# Nanobody variants against a bacterial AraC family transcriptional regulator

The nanobody covered a mostly helical face of a bacterial AraC family transcriptional regulator. This surface included a short loop and mixed hydrophobic side chains with charged and polar ones. All structures and outcomes described here were computed, and none was tested by experiment.

Target sequence: MANARMKLFLRYIHDHYTEHISLADIAKSANVSESETLRCFKLCMQMTPYRYLLELRLERAAKLLRETDEPVTNIADMVGFSQVSYFGKCFKTKTGYSPKEYRE

Starting nanobody (VHH) sequence: QVQLQESGGGLVQAGGSLRLSCAASGYTLGLLRMGWYRQAPGKEREFVAAITVAGDTNYADSVKGRFTISRDNAKNTVYLQMNSLKPEDTAVYYCAASRSLIGNFDYWGQGTQVTVSS

Predicted structure:
């Protein structure tokens, strides 16, 4: 049951990660409570939905940095960050490189 | 901790096929980002293929079109179908896994030898 719900949650997140996503939105995608959503993520992923969303956005940004010439500010917006400075901080924390360094 | 067990390696003639498997197990096992690396004698370990928890795939240019990565989430197992094998594909193939969607892989198998004869 948790695996089937997890598929719905992940599909929702992957389809909407460029937009604002709340825990309630994720929970609605499988018609379960927010508490059940958190439980499923802990059981199946060993991480929170918020960490999953953040890491997905950063992973997609990493692909865009290597595959396109888009300015870093545009990439941050394209993957769902509202502030470029926060994007840069999170990206460096997770990859060890600033977005500019990663592109090189 | 996560433990990775590779299988399916062996000797094959050029132009042949092999299918590698990697089963992940652990005490509190969640779904993992998984991939394959390979290392030929005297060379550095190089990326071959990876698959995300959601099923998105990525390949090294040298194997695109010949290798296919897939996964069975119910078994927490990843597969590497290797077609049109060449002598330069000869290497020890390592399974890798991570709980993170981005960054380096944290868990590694012991490797399985693939030898492609001409």
């Amino acid at each position: 049951m948790a695996n089937a719900r997890m598929k719905l949650f992940l599909r929702y997140i992957h389809d909407h990660y460029t937009e604002h996503i709340s825990l309630a939105d994720i929970a609605k995608s499988a018609n379960v409570s927010e508490s059940e959503t958190l439980r499923c993520f802990k059981l199946c992923m060993q991480m929170t939905p918020y960490r999953y969303l953040l890491e997905l956005r950063l992973e997609r940004a990493a692909k865009l940095l290597r595959e396109t010439d888009e300015p870093v500010t545009n990439i941050a917006d394209m993957v769902g960050f509202s502030q470029v400075s926060y994007f840069g901080k999170c990206f460096k924390t997770k990859t060890g490189y600033s977005p500019k360094e990663y592109r090189e | 901790q996560v433990q990775l067990q590779e299988s399916g390696g062996g000797l094959v003639q050029a132009g042949g096929s092999l299918r590698l498997s990697c089963a992940a197990s652990g005490y509190t096992l969640g779904l993992l980002r998984m991939g394959w690396y390979r290392q030929a004698p005297g060379k550095e370990r190089e990326f071959v293929a990876a698959i995300t928890v959601a099923g998105d795939t990525n390949y090294a240019d040298s194997v695109k079109g010949r290798f296919t990565i897939s996964r069975d989430n119910a078994k927490n197992t990843v597969y590497l179908q290797m077609n049109s094998l060449k002598p330069e594909d000869t290497a020890v193939y390592y399974c890798a896994a991570s709980r993170s969607l981005i960054g380096n892989f944290d868990y590694w198998g012991q490797g399985t030898q693939v030898t492609v004869s001409s």

Residues are numbered sequentially along each chain, not by an antibody numbering scheme. In the starting model, Leu31 of CDR1 lay against target Met45. In CDR2, Ala54 rested on target His14 and Asp56 formed a salt bridge with target Arg60. CDR3 ran from Arg99 to Ile102 across the target's Gln46, Arg51, Tyr52, Glu55, Leu56, Leu58, Lys94 and Thr95.

Each variant carried one or more nanobody mutations and was compared with the baseline, the best design up to that point.

## Variant 1: G30K

The CDR1 mutation G30K reduced predicted binding. Gly30 had only grazed target Cys44, and with lysine in its place the nanobody could not be positioned reliably. A long, positively charged side chain may have been unwelcome here, although the glycine's faint contact did not establish why. The starting design remained the baseline.

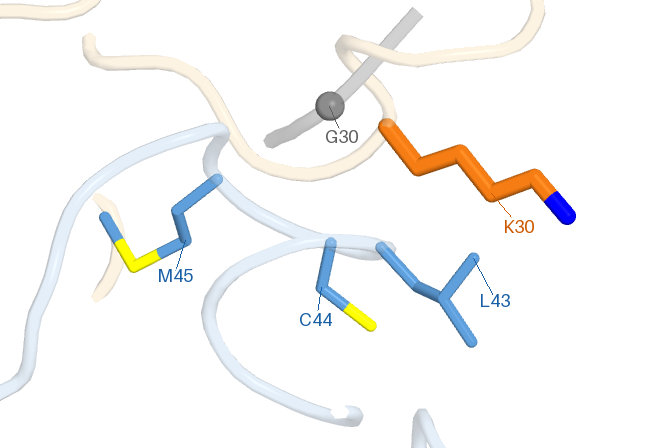
G30K near target Leu43, Cys44 and Met45, with the old side chain in gray, the new one in orange and target residues in blue. Throughout, dashed lines are the polar contacts of just the one model drawn; a bond that most other predictions lack is treated as absent in the text.

## Variant 2: I102K

With I102K in CDR3, the design ranked far worse. Ile102 had nestled against target Leu58, Lys94 and Thr95, whereas the lysine variant gave no dependable binding geometry. The mutation probably traded hydrophobic packing for a charge that was costly to bury, especially beside the target's own Lys94. It was discarded.

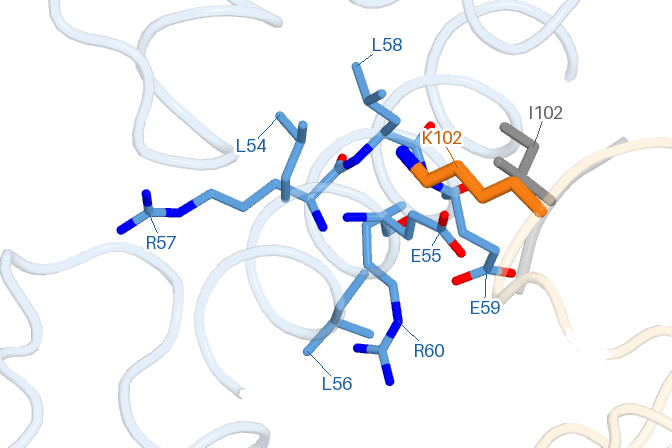
I102K, laid onto the earlier design's pose, beside the target stretch from Leu54 to Arg60.

## Variant 3: R99F

R99F, also in CDR3, improved predicted binding. Arg99 had leaned on target Gln46, and Phe99 kept that contact while adding target Met45. Aromatic rings pack well against methionine's flexible, sulfur-containing side chain, which likely made phenylalanine a better partner than charged arginine. This variant became the baseline.

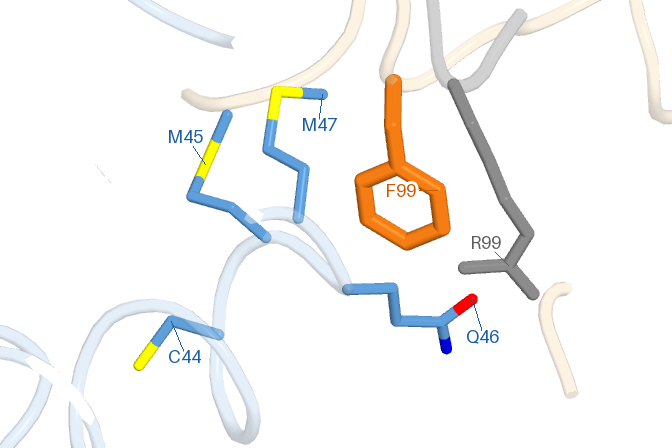
R99F with target Cys44, Met45, Gln46 and Met47.

## Variant 4: I102F and Y107W

Together, the CDR3 mutations I102F and Y107W greatly reduced predicted binding. In the baseline, Ile102 sat among target Leu58, Glu59, Lys94 and Thr95, while Tyr107 just brushed target Gln46. The variant could not be placed with confidence. A rigid phenyl ring may have been too bulky for the isoleucine's site, but a contribution from the tryptophan could not be excluded. Neither mutation was kept.

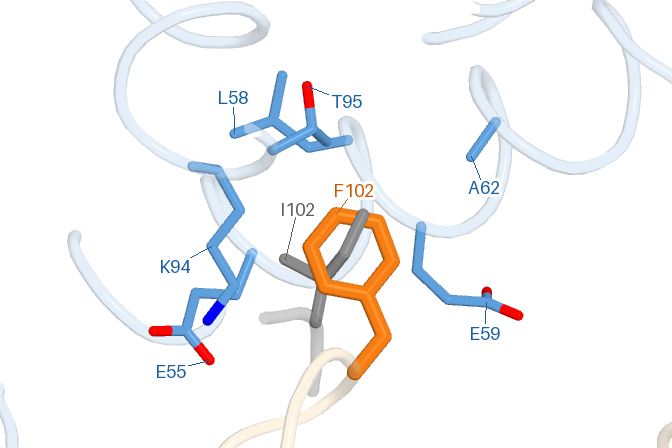
I102F among target Glu55, Leu58, Glu59, Ala62, Lys94 and Thr95.

## Variant 5: S100Y

The CDR3 variant S100Y ranked far below the baseline. Ser100 had made a hydrogen bond to target Arg51, and no convincing complex emerged with tyrosine there. Both residues carry a hydroxyl, but tyrosine holds it much farther from the backbone, so the bond may have been out of reach and the ring hard to accommodate. Serine was retained.

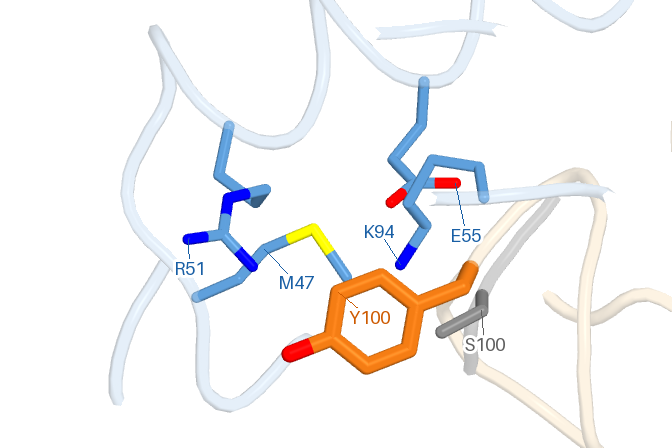
S100Y with target Met47, Arg51, Glu55 and Lys94.

## Variant 6: D56I and Y107L

Combining D56I in CDR2 with Y107L in CDR3 reduced predicted binding. In this baseline's model, Asp56 formed its salt bridge with target Lys63, and Ile56 could only pack against that lysine. Leu107 lacked the tyrosine's marginal contact with target Gln46, and nanobody Ile102 lost touch with target Glu59. The missing charge pair was a plausible cause, though the mutations were not tested separately. Both were dropped.

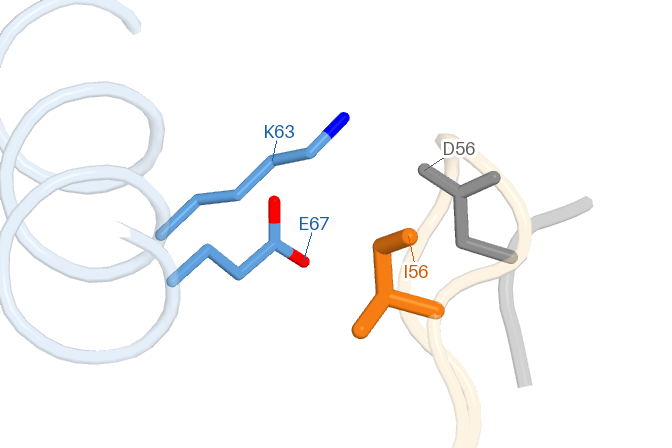
D56I near target Lys63 and Glu67.

## Variant 7: G30E and L31F

The adjacent CDR1 mutations G30E and L31F gave a design that ranked better. Gly30 had no consistent partner in the baseline, but Glu30 formed a salt bridge with target Lys7. That lysine could also explain the earlier result with G30K, which would have brought like charges together.

Leu31 had contacted target Cys44 and Met45. Phe31 kept both and extended to Asn3, Met6 and Leu10 on the target's N-terminal helix, apparently filling a largely hydrophobic patch more completely. Either mutation could have contributed, and both entered the baseline.

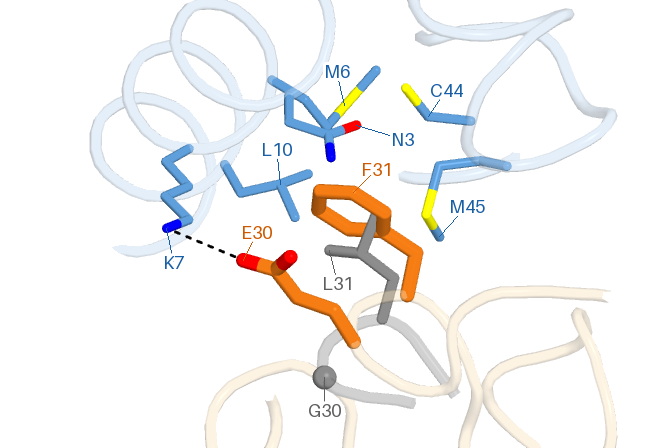
G30E and L31F with target Asn3, Met6, Lys7, Leu10, Cys44 and Met45.

## Variant 8: F31L and D56E

Predicted binding fell when the reversion F31L was paired with D56E. Leu31 reached only target Met6 and Met45, giving up the ring's contacts with Asn3, Leu10 and Cys44. Asp56 had been paired with target Arg60 in this baseline. The longer Glu56 formed salt bridges with both Arg60 and Lys63, but also approached the like-charged target Glu59. Thinner packing, repulsion or both may have outweighed the added salt bridge. The baseline stayed as it was.

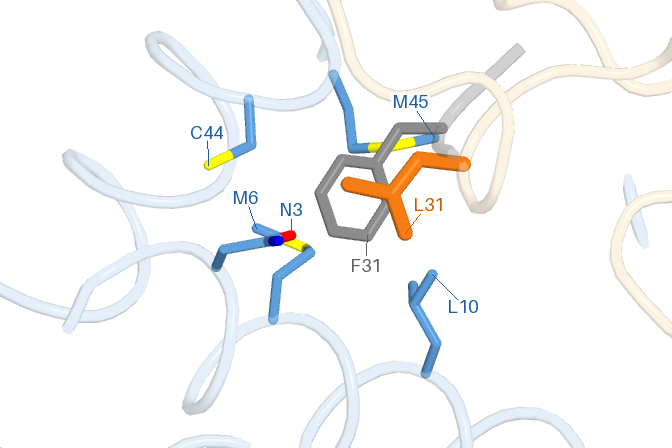
F31L with target Asn3, Met6, Leu10, Cys44 and Met45.

## Variant 9: F31M

F31M on its own ranked worse. Met31 still touched target Asn3, Met6 and Met45, but lost Leu10 and Cys44. This suggested that hydrophobicity alone was insufficient, and that a broad, rigid ring covered the patch better than a slender, flexible chain. Phe31 was kept.

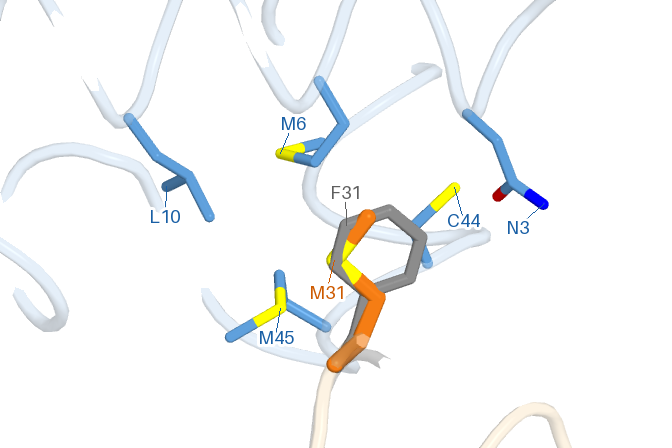
F31M against target Asn3, Met6, Leu10, Cys44 and Met45.

## Variant 10: L29V and T52S

L29V in CDR1 and T52S in CDR2 together improved predicted binding. Neither leucine nor valine at position 29 engaged the target consistently, and Ser52 lost the threonine's slight contact with target Glu59. Elsewhere, nanobody Phe31 gained packing against target Lys7. The smaller side chains may have let the loops settle differently, but their own contacts did not explain the gain. Both mutations were carried forward.

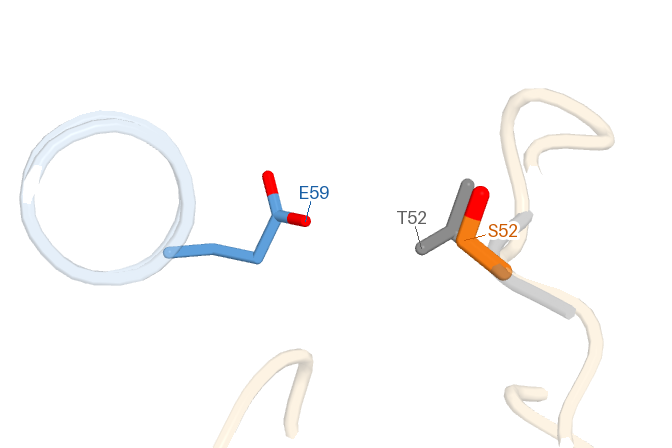
T52S near target Glu59.

## Variant 11: T28E and F99E

The variant bearing T28E in CDR1 and F99E in CDR3 ranked worse. Glu28, like the threonine before it, merely skimmed target Asn3. Glu99 gave up the ring's packing on target Met45 and Gln46, making only glancing contact with Gln46 and Met47.

Nanobody Tyr27 exchanged its hydrogen bond to target Gln46 for one to the Met45 backbone and packed on that methionine, while nanobody Phe31 lost target Lys7. A carboxylate was probably a poor substitute for an aromatic ring here, although T28E may have shared in the decline. Neither mutation was adopted.

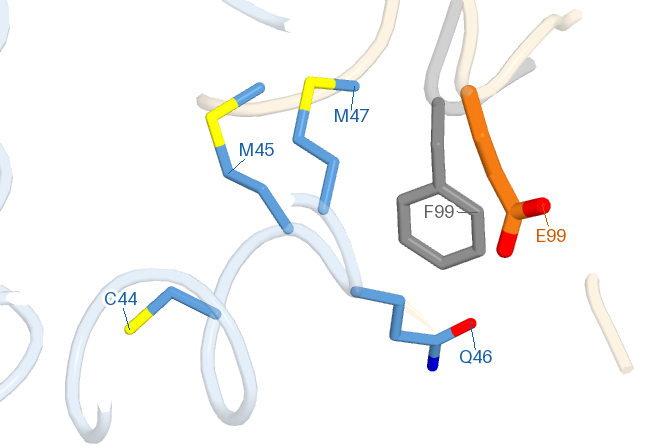
F99E beside target Cys44, Met45, Gln46 and Met47.

## Variant 12: S100Y

Introduced into the current baseline, S100Y sharply reduced predicted binding. This time a complex could be modelled, in which Tyr100 packed against target Met47, Arg51 and Glu55 but lacked the serine's hydrogen bond to Arg51.

Other nanobody residues changed partners as well. Tyr27 moved its hydrogen bonding from target Gln46 to the backbone of Cys44 and Met45, Phe31 lost target Lys7, and Phe99 lost target Met45. The bulky ring seemed to gain its contacts at the expense of the surrounding fit, and Ser100 stayed.

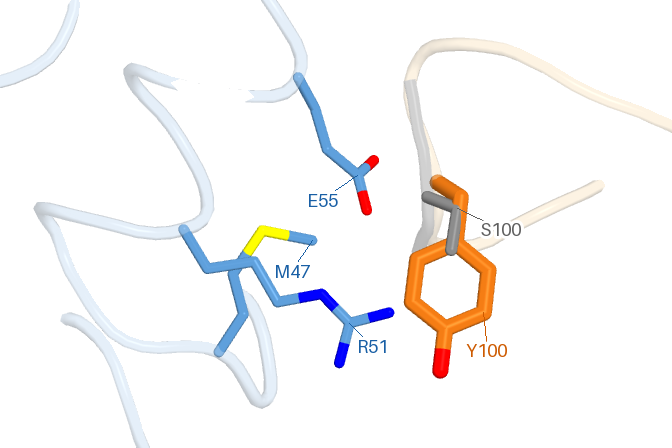
S100Y with target Met47, Arg51 and Glu55.

## Variant 13: Y27R and F31H

Y27R and F31H, both in CDR1, ranked far worse as a pair. Tyr27 had packed on and hydrogen bonded to target Gln46, whereas Arg27 scarcely reached Leu43 and Gln46. His31 hydrogen bonded to target Asn3 and kept Met6, Cys44 and Met45, but lost Lys7 and Leu10. Nanobody Phe99 also came away from target Met45. The new polar contact apparently did not make up for these losses, and the pair was set aside.

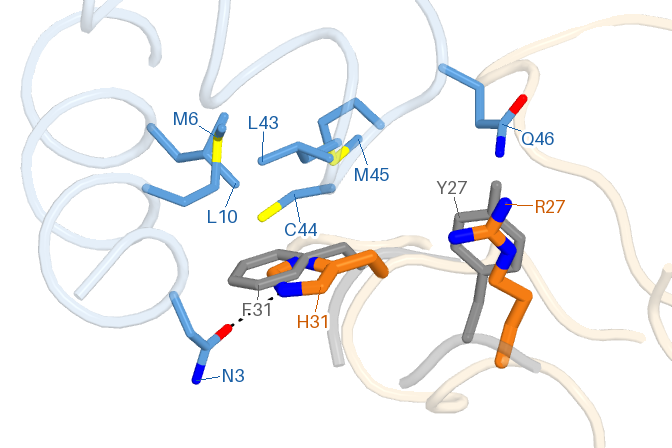
Y27R and F31H with target Asn3, Met6, Leu10 and the stretch from Leu43 to Gln46.

## Variant 14: F99A and Y107V

Predicted binding was much reduced by F99A and Y107V in CDR3. Where Phe99 had packed on target Met45 and Gln46, Ala99 made only slight contact with Met45 and Met47. Position 107 had no stable target partner before or after. Removal of the Phe99 ring was the more direct explanation, though valine could have altered how the loop was supported. The baseline was retained.

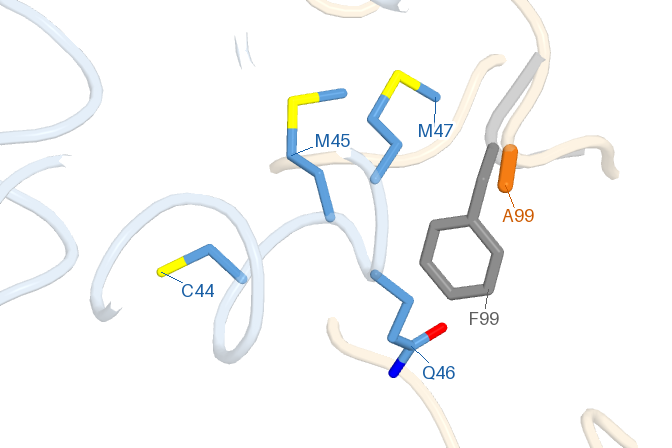
F99A near target Cys44, Met45, Gln46 and Met47.

## Variant 15: F31H

Alone, F31H ranked far worse than the baseline. His31 held on to target Met6, Cys44 and Met45 but no longer reached Asn3, Lys7 or Leu10. Nanobody Tyr27 gained hydrogen bonds to the backbone of target Leu43 and Cys44, and nanobody Phe99 lost target Met45. Histidine was therefore sufficient for a large decline without Y27R, probably because its smaller, more polar ring suited the hydrophobic patch poorly. It was not kept.

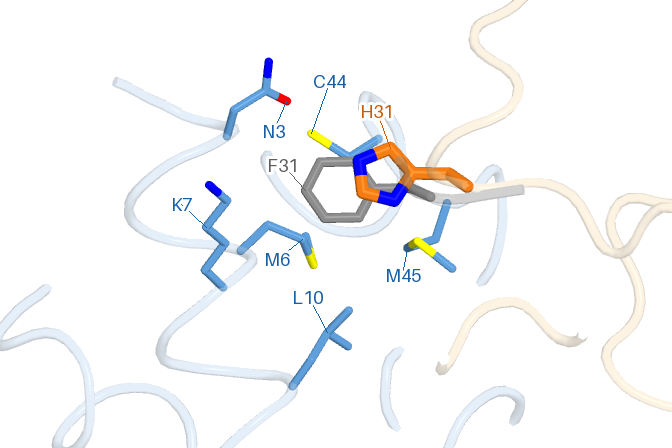
F31H with target Asn3, Met6, Lys7, Leu10, Cys44 and Met45.

## Variant 16: L101D

The CDR3 mutation L101D caused a large drop in predicted binding. Leu101 had packed against target Tyr52, Glu55 and Leu56, with a backbone hydrogen bond to Glu55. No reliable arrangement was found for the aspartate variant. The mutation likely removed a hydrophobic anchor while placing a negative charge beside target Glu55. Leucine was retained.

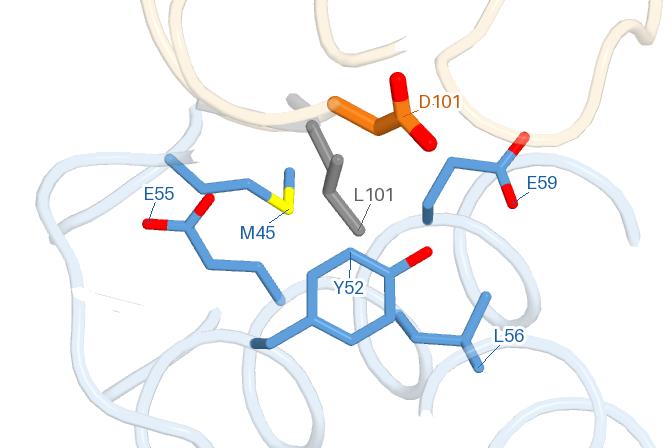
L101D, laid onto the earlier design's pose, with target Met45, Tyr52, Glu55, Leu56 and Glu59.

## The final design

The best design was variant 10, which carried L29V, G30E, L31F, T52S and R99F. It ranked far better than the starting nanobody, and its interface was predicted with confidence.

Final nanobody sequence: QVQLQESGGGLVQAGGSLRLSCAASGYTVEFLRMGWYRQAPGKEREFVAAISVAGDTNYADSVKGRFTISRDNAKNTVYLQMNSLKPEDTAVYYCAASFSLIGNFDYWGQGTQVTVSS

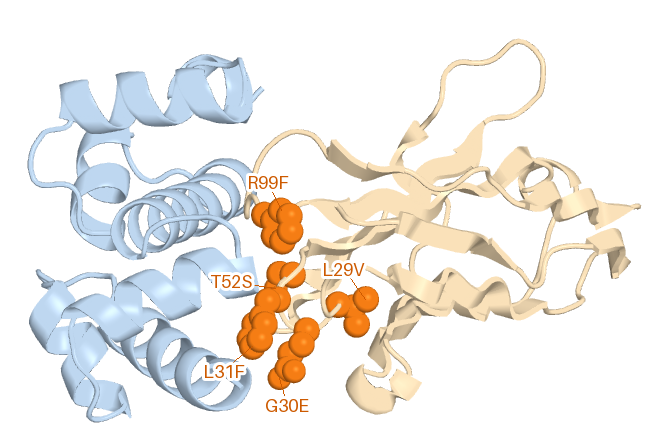
The whole final complex, with the target in pale blue, the nanobody in pale orange and side chains that differ from the start as orange spheres.

## What the predictions favored against this target

The predictions favored aromatic packing around target Met45. Phenylalanine at nanobody position 31 spanned from the N-terminal helix to Cys44 and Met45, and outranked both methionine and histidine. Phenylalanine at 99 covered Met45 and Gln46 and outranked arginine. Nanobody Tyr27 also engaged Gln46, though it was never mutated alone.

Along the rest of CDR3, the favored pattern was a small hydrogen-bonding serine at 100 facing target Arg51, followed by aliphatic side chains. Leu101 packed on target Tyr52, Glu55 and Leu56, and Ile102 on target Leu58, Glu59, Lys94 and Thr95. Acidic nanobody residues met the target's basic ones, Glu30 with Lys7 and Asp56 with Arg60, although neither salt bridge's contribution was isolated.

The clearest changes to avoid were lysine at 30 or 102, histidine at 31, tyrosine at 100 and aspartate at 101. Variants with alanine or glutamate at 99, phenylalanine at 102, or a replacement for Asp56 also ranked worse, but each carried a second mutation. Overall, the predictions favored broad rings on the methionine-rich patch, compact side chains at 100 to 102, and charges only where they met an opposite partner.